Side-chain requirements for an antibody Fv against a Legionella HPt domain

The site posed a problem of mixed chemistry. It was largely helical, with a small contribution from loop residues, and its leucines and isoleucines lay among acidic and basic side chains. A binder had to cover the nonpolar surface without leaving the neighbouring charges buried and unpaired. The target was an HPt domain-containing protein from Legionella, possibly represented here by a single domain.

Target sequence: MTNSSTPNPSKNAQIFVPEEDLPANEEDLFKLSSFLILDTSEAIKFTLTEDMLAETLTLMLDSLSDEVTKMKQFHAQGDWEKTQAMAHKIKGGCVYVGTIRMKMACQYFERYWKAGHTDLLEKLYQQVLDTIEESIILIEKWRNNKQNS

Starting Fv: VH: DVQLQESGPSLVKPSQTLSLTCSVTGDSIRNQLFSWIRKFPGNRLEYMGFVLNEDISDYNPSLKSRISITRDTSKNQYYLDLNSVTTEDTATYYCANNVKQYWGQGTLVTVSA VL: DIVLTQSPATLSVTPGNSVSLSCRASQSIHVFLHWYQQKSHESPRLLIKYANSLMSGIPSRFSGSGSGTDFTLSINSVETEDFGMYFCQQKLLVLYTFGGGTKLEIK

Backbone model:
Amino acid sequence: MTNSSTPNPSKNAQIFVPEEDLPANEEDLFKLSSFLILDTSEAIKFTLTEDMLAETLTLMLDSLSDEVTKMKQFHAQGDWEKTQAMAHKIKGGCVYVGTIRMKMACQYFERYWKAGHTDLLEKLYQQVLDTIEESIILIEKWRNNKQNS
Amino acid sequence: DVQLQESGPSLVKPSQTLSLTCSVTGDSIRNQLFSWIRKFPGNRLEYMGFVLNEDISDYNPSLKSRISITRDTSKNQYYLDLNSVTTEDTATYYCANNVKQYWGQGTLVTVSA
Amino acid sequence: DIVLTQSPATLSVTPGNSVSLSCRASQSIHVFLHWYQQKSHESPRLLIKYANSLMSGIPSRFSGSGSGTDFTLSINSVETEDFGMYFCQQKLLVLYTFGGGTKLEIK
Repeated sequence: MTNSSTPNPSKNAQIFVPEEDLPANEEDLFKLSSFLILDTSEAIKFTLTEDMLAETLTLMLDSLSDEVTKMKQFHAQGDWEKTQAMAHKIKGGCVYVGTIRMKMACQYFERYWKAGHTDLLEKLYQQVLDTIEESIILIEKWRNNKQNS
Repeated sequence: DVQLQESGPSLVKPSQTLSLTCSVTGDSIRNQLFSWIRKFPGNRLEYMGFVLNEDISDYNPSLKSRISITRDTSKNQYYLDLNSVTTEDTATYYCANNVKQYWGQGTLVTVSA
Repeated sequence: DIVLTQSPATLSVTPGNSVSLSCRASQSIHVFLHWYQQKSHESPRLLIKYANSLMSGIPSRFSGSGSGTDFTLSINSVETEDFGMYFCQQKLLVLYTFGGGTKLEIK
């Protein structure tokens, strides 16, 4: 996986990602533990302060509830196109808050679908849901530590 | 193929430290959230806490003064230490990746004089 | 801290009848609630993720509903294999707290 797809952050949050940005081996689609769940050091470069990062993370948690609900609805309808489009939207928010693993999960799911593959879509979708859960833990841990300091 | 297995004593005396090991096979524990969860004789579940790495862990406030959850990535194991146990700590202890839903079989630990 | 209150503590049912189990959170957890079943001598089994998403392999007689603070697990036409403990777990705050459980037993 290359990181050369991160363009100028002054553009809109939706970044075109070429389909060839999938790992060479299909099993590597599920080896996300090499990516940090939350990188607040990188996120602060966008928000400039910890207080602004905390506010941005709170807004992200609120939007995730809506986005997860819609994504689940499309998944239940069997509509993979709309399901991955919600993952693409979630990915767009991840750049600003440093939720790297969730970003990669969304990217792999989106790109796998865009490449015309189908066999692993369900597993990739479940991986997105798992990384949302992990991200929420670390966001809350970071916010709680900040409030207590 | 991911498997978690608890190991450690089945009987601990009050005031001692309960030490359990979770051995993980089929995946690396690096950069993954691992938890200890226990079930009391009355069928209540308690989330005890989690570890991600040496810098990031958190514990149930009811246990925070006496619990530690640690890991050793070279052995692919993580650990529970619960100090100053009482008979109220008698429970079945599970290690788990509670996000991915990998659970150990559970190990009953009895705290008795 | 988020407290999850499950009711009733025990629910006696004749197989074939339908039941609803309640889980109430002390503050909004949006849709971040999971439901588990635990039978004797087994590890907990995830039934429902994110309030209403049924896990693969779980019978369709199970369903979940709710958001915010009030959540329901419904079992339509209870079967003998369904008896056991049911727990809700919140997935929003740092520590994944569980509700006190509901025991589903034969009437």

All structures and binding changes came from a computational model that assessed predicted interfaces, and none was measured. Binder residues are marked HC (heavy chain) or LC (light chain), and unmarked residues belong to the target. Numbering is sequential along each chain and follows no antibody scheme. Each trial was made from, and compared with, the best design up to that point, called the parent sequence.

Trial 1 introduced HC N31G in CDR-H1. The asparagine had rested against S33 and hydrogen-bonded to its backbone, while its own backbone bonded to R101. The mutation produced tighter predicted binding and was carried forward. Glycine kept the bond to R101 but gave up S33, and LC Y50 lost contact with V68. The contacts did not explain the gain, although removing the side chain may have eased crowding or allowed a more comfortable loop conformation.

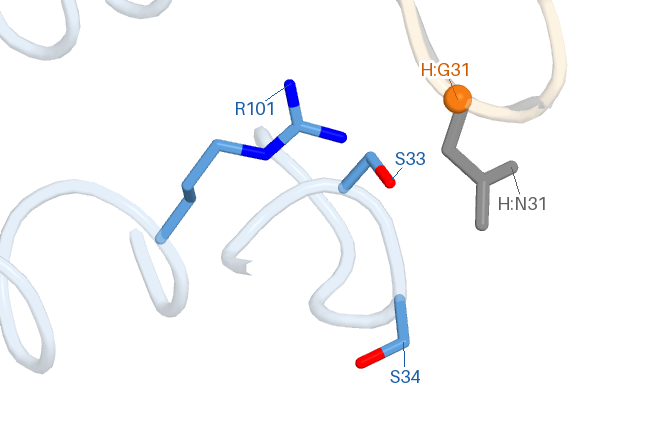
HC N31G near target S33, S34 and R101, with the old side chain in gray, the new one in orange and target residues in blue. Each close-up shows one of several predicted models, with close polar atoms joined by dashes; the text counts only contacts that most of the models share.

Trial 2 tested HC D58Y in CDR-H2, where the aspartate had lain against K141 and formed a salt bridge with it. Predicted binding suffered, and the parent sequence was retained. Tyrosine still touched K141 but could not pair with its charge. The backbone bond from HC S57 to K141 also disappeared, as did the contact of HC L52 with L138, suggesting that the ring had unsettled the surrounding loop.

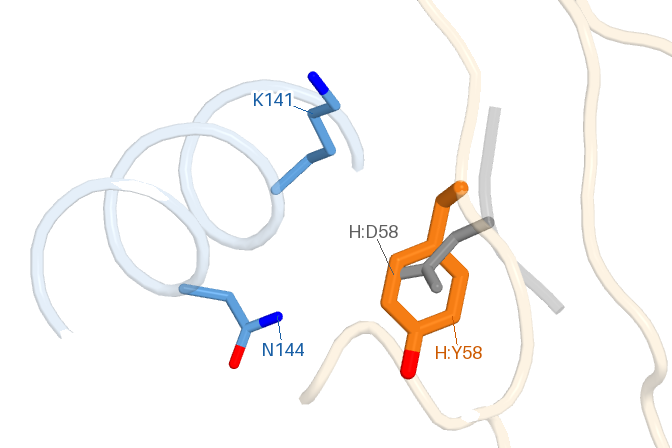
HC D58Y with target K141 and N144.

Trial 3 combined HC L52I in CDR-H2 with LC L92E in CDR-L3. The first leucine had packed against I37 and L138, and the second had only grazed I136 and E140. The pair left predicted affinity far lower and was discarded. No reliable bound arrangement emerged, so the new contacts could not be read. Altered branching in a hydrophobic patch or a new negative charge near E140 could each have been responsible.

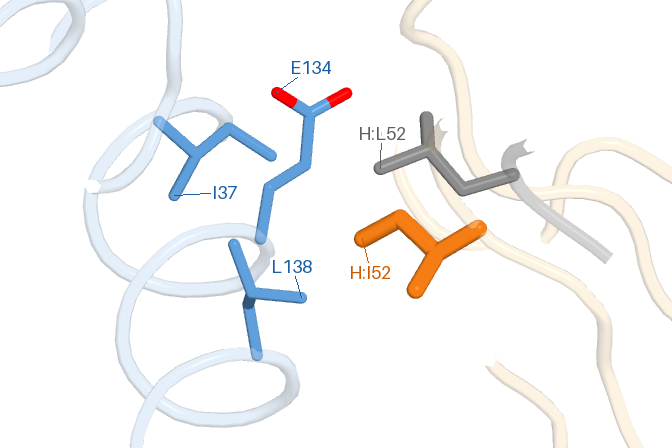
HC L52I with target I37, E134 and L138.

Trial 4 paired HC S57I in CDR-H2 with LC V94H in CDR-L3. The serine had bonded to K141 through its backbone, and the valine had contacted I137. With both mutations present, predicted affinity rose, and this design became the parent sequence. HC I57 preserved the backbone bond, while LC H94 lay loosely beside E140 and N144. Elsewhere, LC H30 gained a hydrogen bond to S65, and LC Y50 regained V68 and bonded to the backbone of E133. The benefit may have come from a slight reseating of the light chain, but neither mutation could be credited alone.

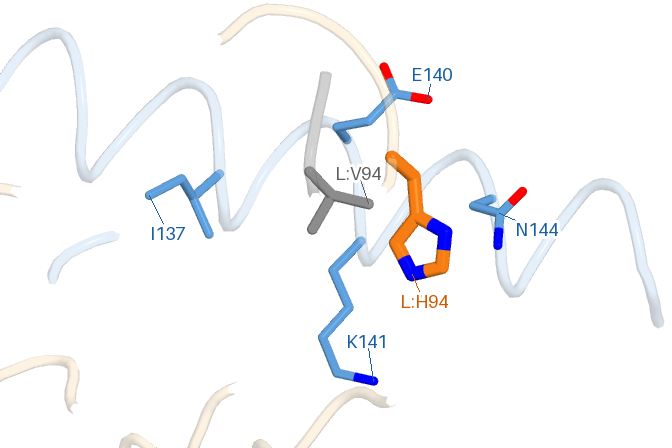
LC V94H with target I137, E140, K141 and N144.

Trial 5 made HC D58E together with HC K100T in CDR-H3. In the current parent sequence the aspartate touched K141 without a salt bridge, and the lysine had marginal contact with D130. After these mutations, predicted affinity was lower, and neither was kept. The longer glutamate did form a salt bridge with K141, whereas threonine made no lasting contact. However, HC L33 lost I137, and HC V99 lost D130 and E133. The new charge pair and some added light-chain contacts apparently failed to offset looser central packing.

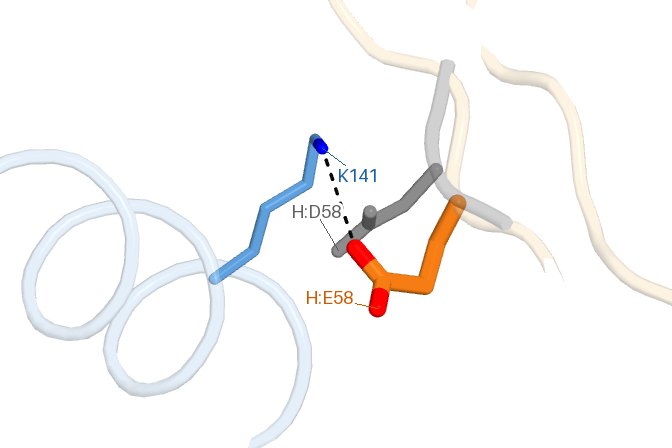
HC D58E with target K141.

Trial 6 combined HC N98Y in CDR-H3 with LC N52E in CDR-L2. HC N98 had just reached E133, and LC N52 had hydrogen-bonded to K72. The result was weaker predicted binding, so the parent sequence stood. Both replacements found plausible partners, with tyrosine against I137 and glutamate in a salt bridge with K72. Yet HC L33 lost I137, and HC L52 and HC I56 lost L138. The tyrosine may have displaced existing hydrophobic packing, although the trial did not separate the two effects.

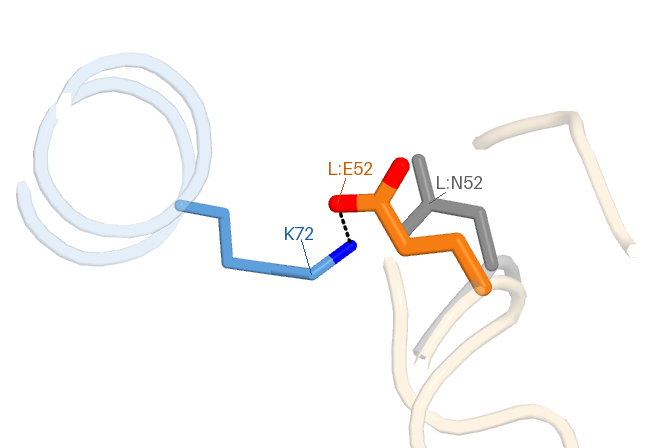
LC N52E with target K72, the old binder being superimposed on the new pose.

Trial 7 introduced HC G31Y, replacing the glycine whose backbone bonded to R101. Predicted binding suffered severely, and the glycine was retained. Tyrosine lay against S33, but the R101 bond was gone, HC L33 lost I37 and E134, and LC H30 lost its bond to S65. Together with trial 1, this suggested that a side chain here hindered the close approach of CDR-H1, with a large ring being especially costly.

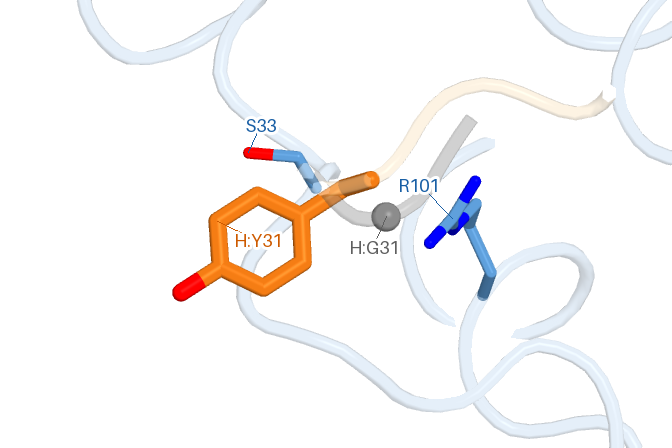
HC G31Y with target S33 and R101.

Trial 8 tested HC V99R in CDR-H3, where the valine had nestled against D130, E133 and E134. The mutation left predicted affinity lower and was not adopted. Arginine formed a salt bridge with E134 and a hydrogen bond with T131, but it also brought its positive charge close to R101. HC L33 lost I137, and LC Y50 lost V68 and its bond to E133. Despite the acidic surroundings, a compact side chain seemed to fit better than a long cation that reached a like charge.

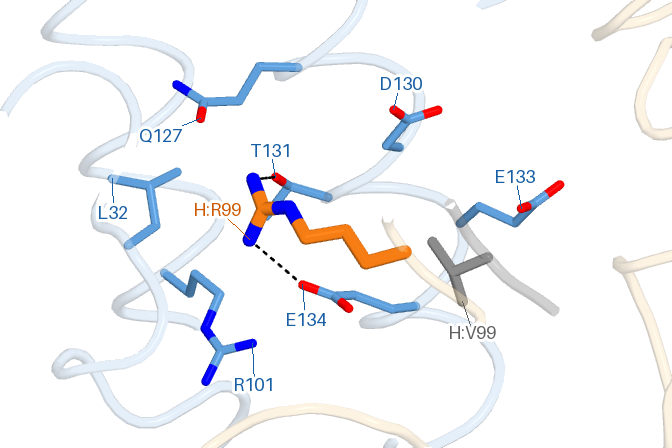
HC V99R with target L32, R101, Q127, D130, T131, E133 and E134.

Trial 9 made LC N52T alone, replacing the asparagine that hydrogen-bonded to K72. With threonine in place, predicted affinity held about steady, and the parent sequence was unchanged. Threonine made a hydrogen bond to the same lysine, so either small, neutral polar residue appeared able to fill this role.

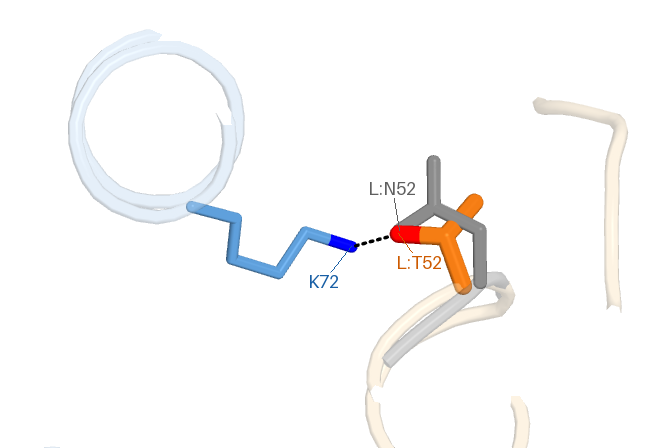
LC N52T with target K72.

Trial 10 introduced HC R30F in CDR-H1, where the arginine had only brushed S33. After the mutation, predicted affinity was essentially the same, and arginine was kept. The new residue bonded to S33 through its backbone, while LC H30 lost its bond to S65. The ring found no packing partner, which suggested that the side chain at this position contributed little.

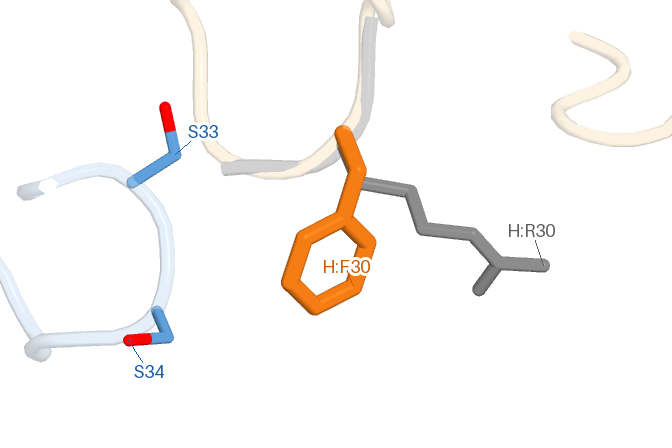
HC R30F with target S33 and S34.

Trial 11 paired LC N52H with LC K91P in CDR-L3. The asparagine had bonded to K72, and the lysine had lain against E133 in a salt bridge. The pair produced much weaker predicted binding and was dropped. Histidine maintained the bond to K72, but proline only skimmed E133, I136 and I137. LC K49 formed a salt bridge with E133, evidently without rescuing the design. Loss of the original charge pair, perhaps with distortion of the loop by proline, was the likelier cause, though it was not isolated.

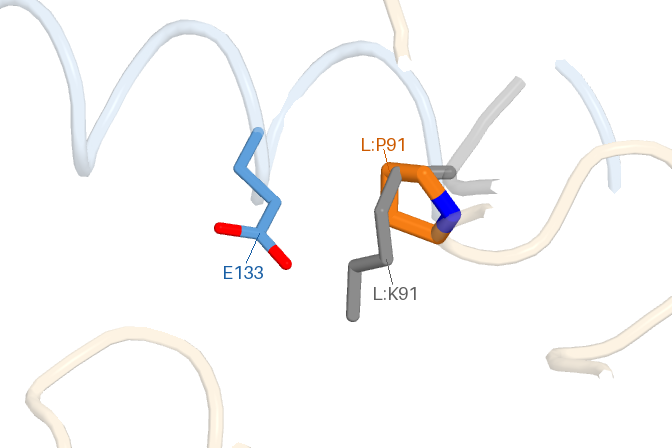
LC K91P with target E133.

Trial 12 combined HC G31I with LC L93P in CDR-L3. The glycine had supplied the backbone bond to R101, and the leucine had made slight contact with E140. Predicted binding deteriorated sharply, and the parent sequence remained. The model gave no dependable placement of the binder. A branched side chain at HC position 31 could have crowded the site, consistent with trials 1 and 7, but the proline might also have deformed CDR-L3.

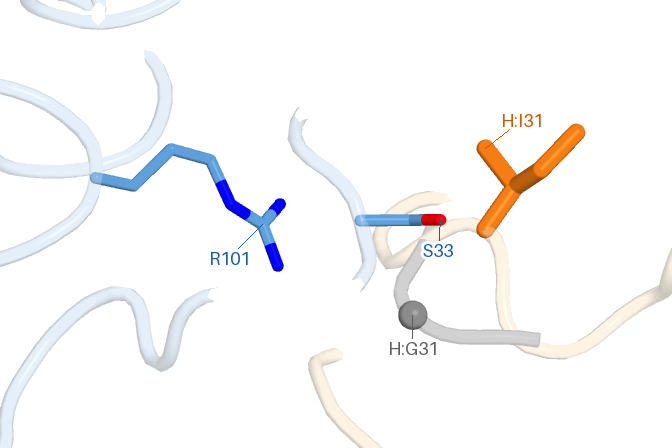
HC G31I with target S33 and R101.

Trial 13 tested HC F50N in CDR-H2, whose ring had packed against I137 and K141. The mutation left predicted affinity far lower and was not carried forward. Asparagine scarcely reached K141, and HC L33 lost I37, E134 and L138. A new hydrogen bond from LC H94 to N144 did not compensate. The ring probably both covered I137 and supported the neighbouring hydrophobic cluster, which a small amide could not do.

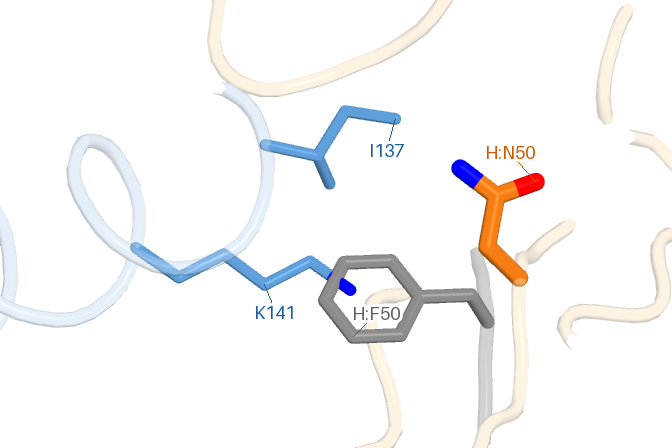
HC F50N with target I137 and K141.

Trial 14 made HC L33I in CDR-H1, where the leucine had contacted I37, E134, I137 and L138. With isoleucine in place, predicted affinity rose, and the mutation was adopted. The new side chain kept I37, E134 and I137 but released L138, and LC H30 lost its bond to S65. These contacts did not account for the improvement. The more restricted, beta-branched side chain may simply have fitted with less strain.

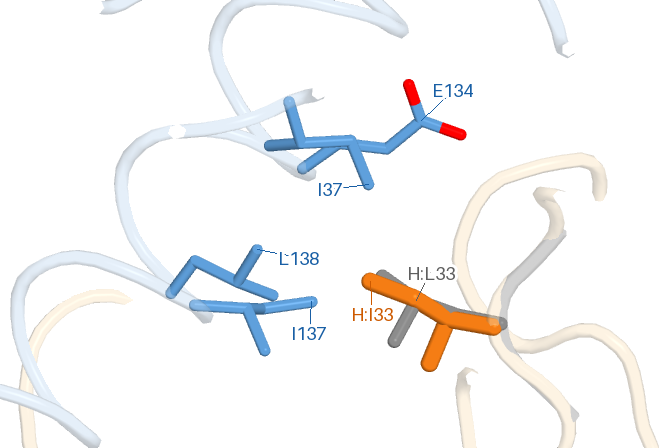
HC L33I with target I37, E134, I137 and L138.

The best design overall was that of trial 14, carrying HC N31G, HC L33I, HC S57I and LC V94H. Its interface was modelled with confidence, and its predicted binding was far better than that of the starting Fv.

Final Fv: VH: DVQLQESGPSLVKPSQTLSLTCSVTGDSIRGQIFSWIRKFPGNRLEYMGFVLNEDIIDYNPSLKSRISITRDTSKNQYYLDLNSVTTEDTATYYCANNVKQYWGQGTLVTVSA VL: DIVLTQSPATLSVTPGNSVSLSCRASQSIHVFLHWYQQKSHESPRLLIKYANSLMSGIPSRFSGSGSGTDFTLSINSVETEDFGMYFCQQKLLHLYTFGGGTKLEIK

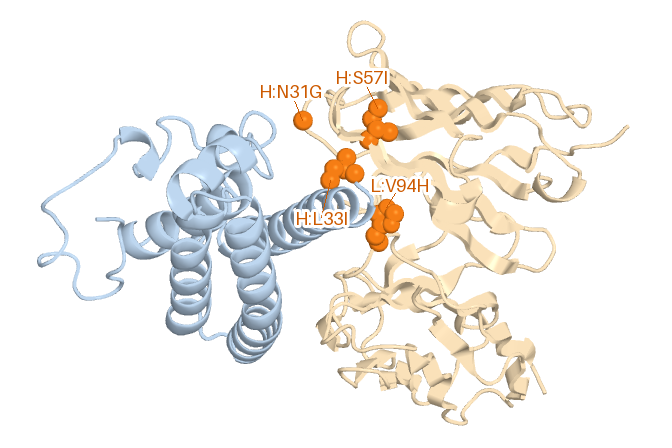
The whole final complex, with the target in pale blue, the binder in pale orange and side chains that differ from the start as orange spheres.

The predictions favored a hydrophobic heavy-chain cluster over I37, I137 and L138, with isoleucine at HC 33, the aromatic HC F50, and the aliphatic HC L52 and HC I56. They preferred glycine at HC 31, where the backbone met R101, and compact valine at HC 99 against D130, E133 and E134. Near K141, the backbone of HC I57 supplied a hydrogen bond and aspartate remained the preferred residue at HC 58. HC I57 and LC H94 were supported only as a pair.

On the light chain, the favored design paired LC K91 and LC H34 with E133, and LC K49 with D130. Aromatic side chains covered nonpolar surface, with LC F32 on I136, LC Y50 on V68 and L129, and LC Y96 on I137, although most of these positions were never varied. Asparagine or threonine suited LC 52 opposite K72, and HC 30 tolerated a very different side chain. The predictions disfavored bulk at HC 31, tyrosine at HC 58, a small polar residue at HC 50 and a long cation at HC 99. Both designs with a new proline in CDR-L3 also fared badly, though each carried a second mutation. New salt bridges brought no net predicted benefit when the central hydrophobic packing loosened alongside them.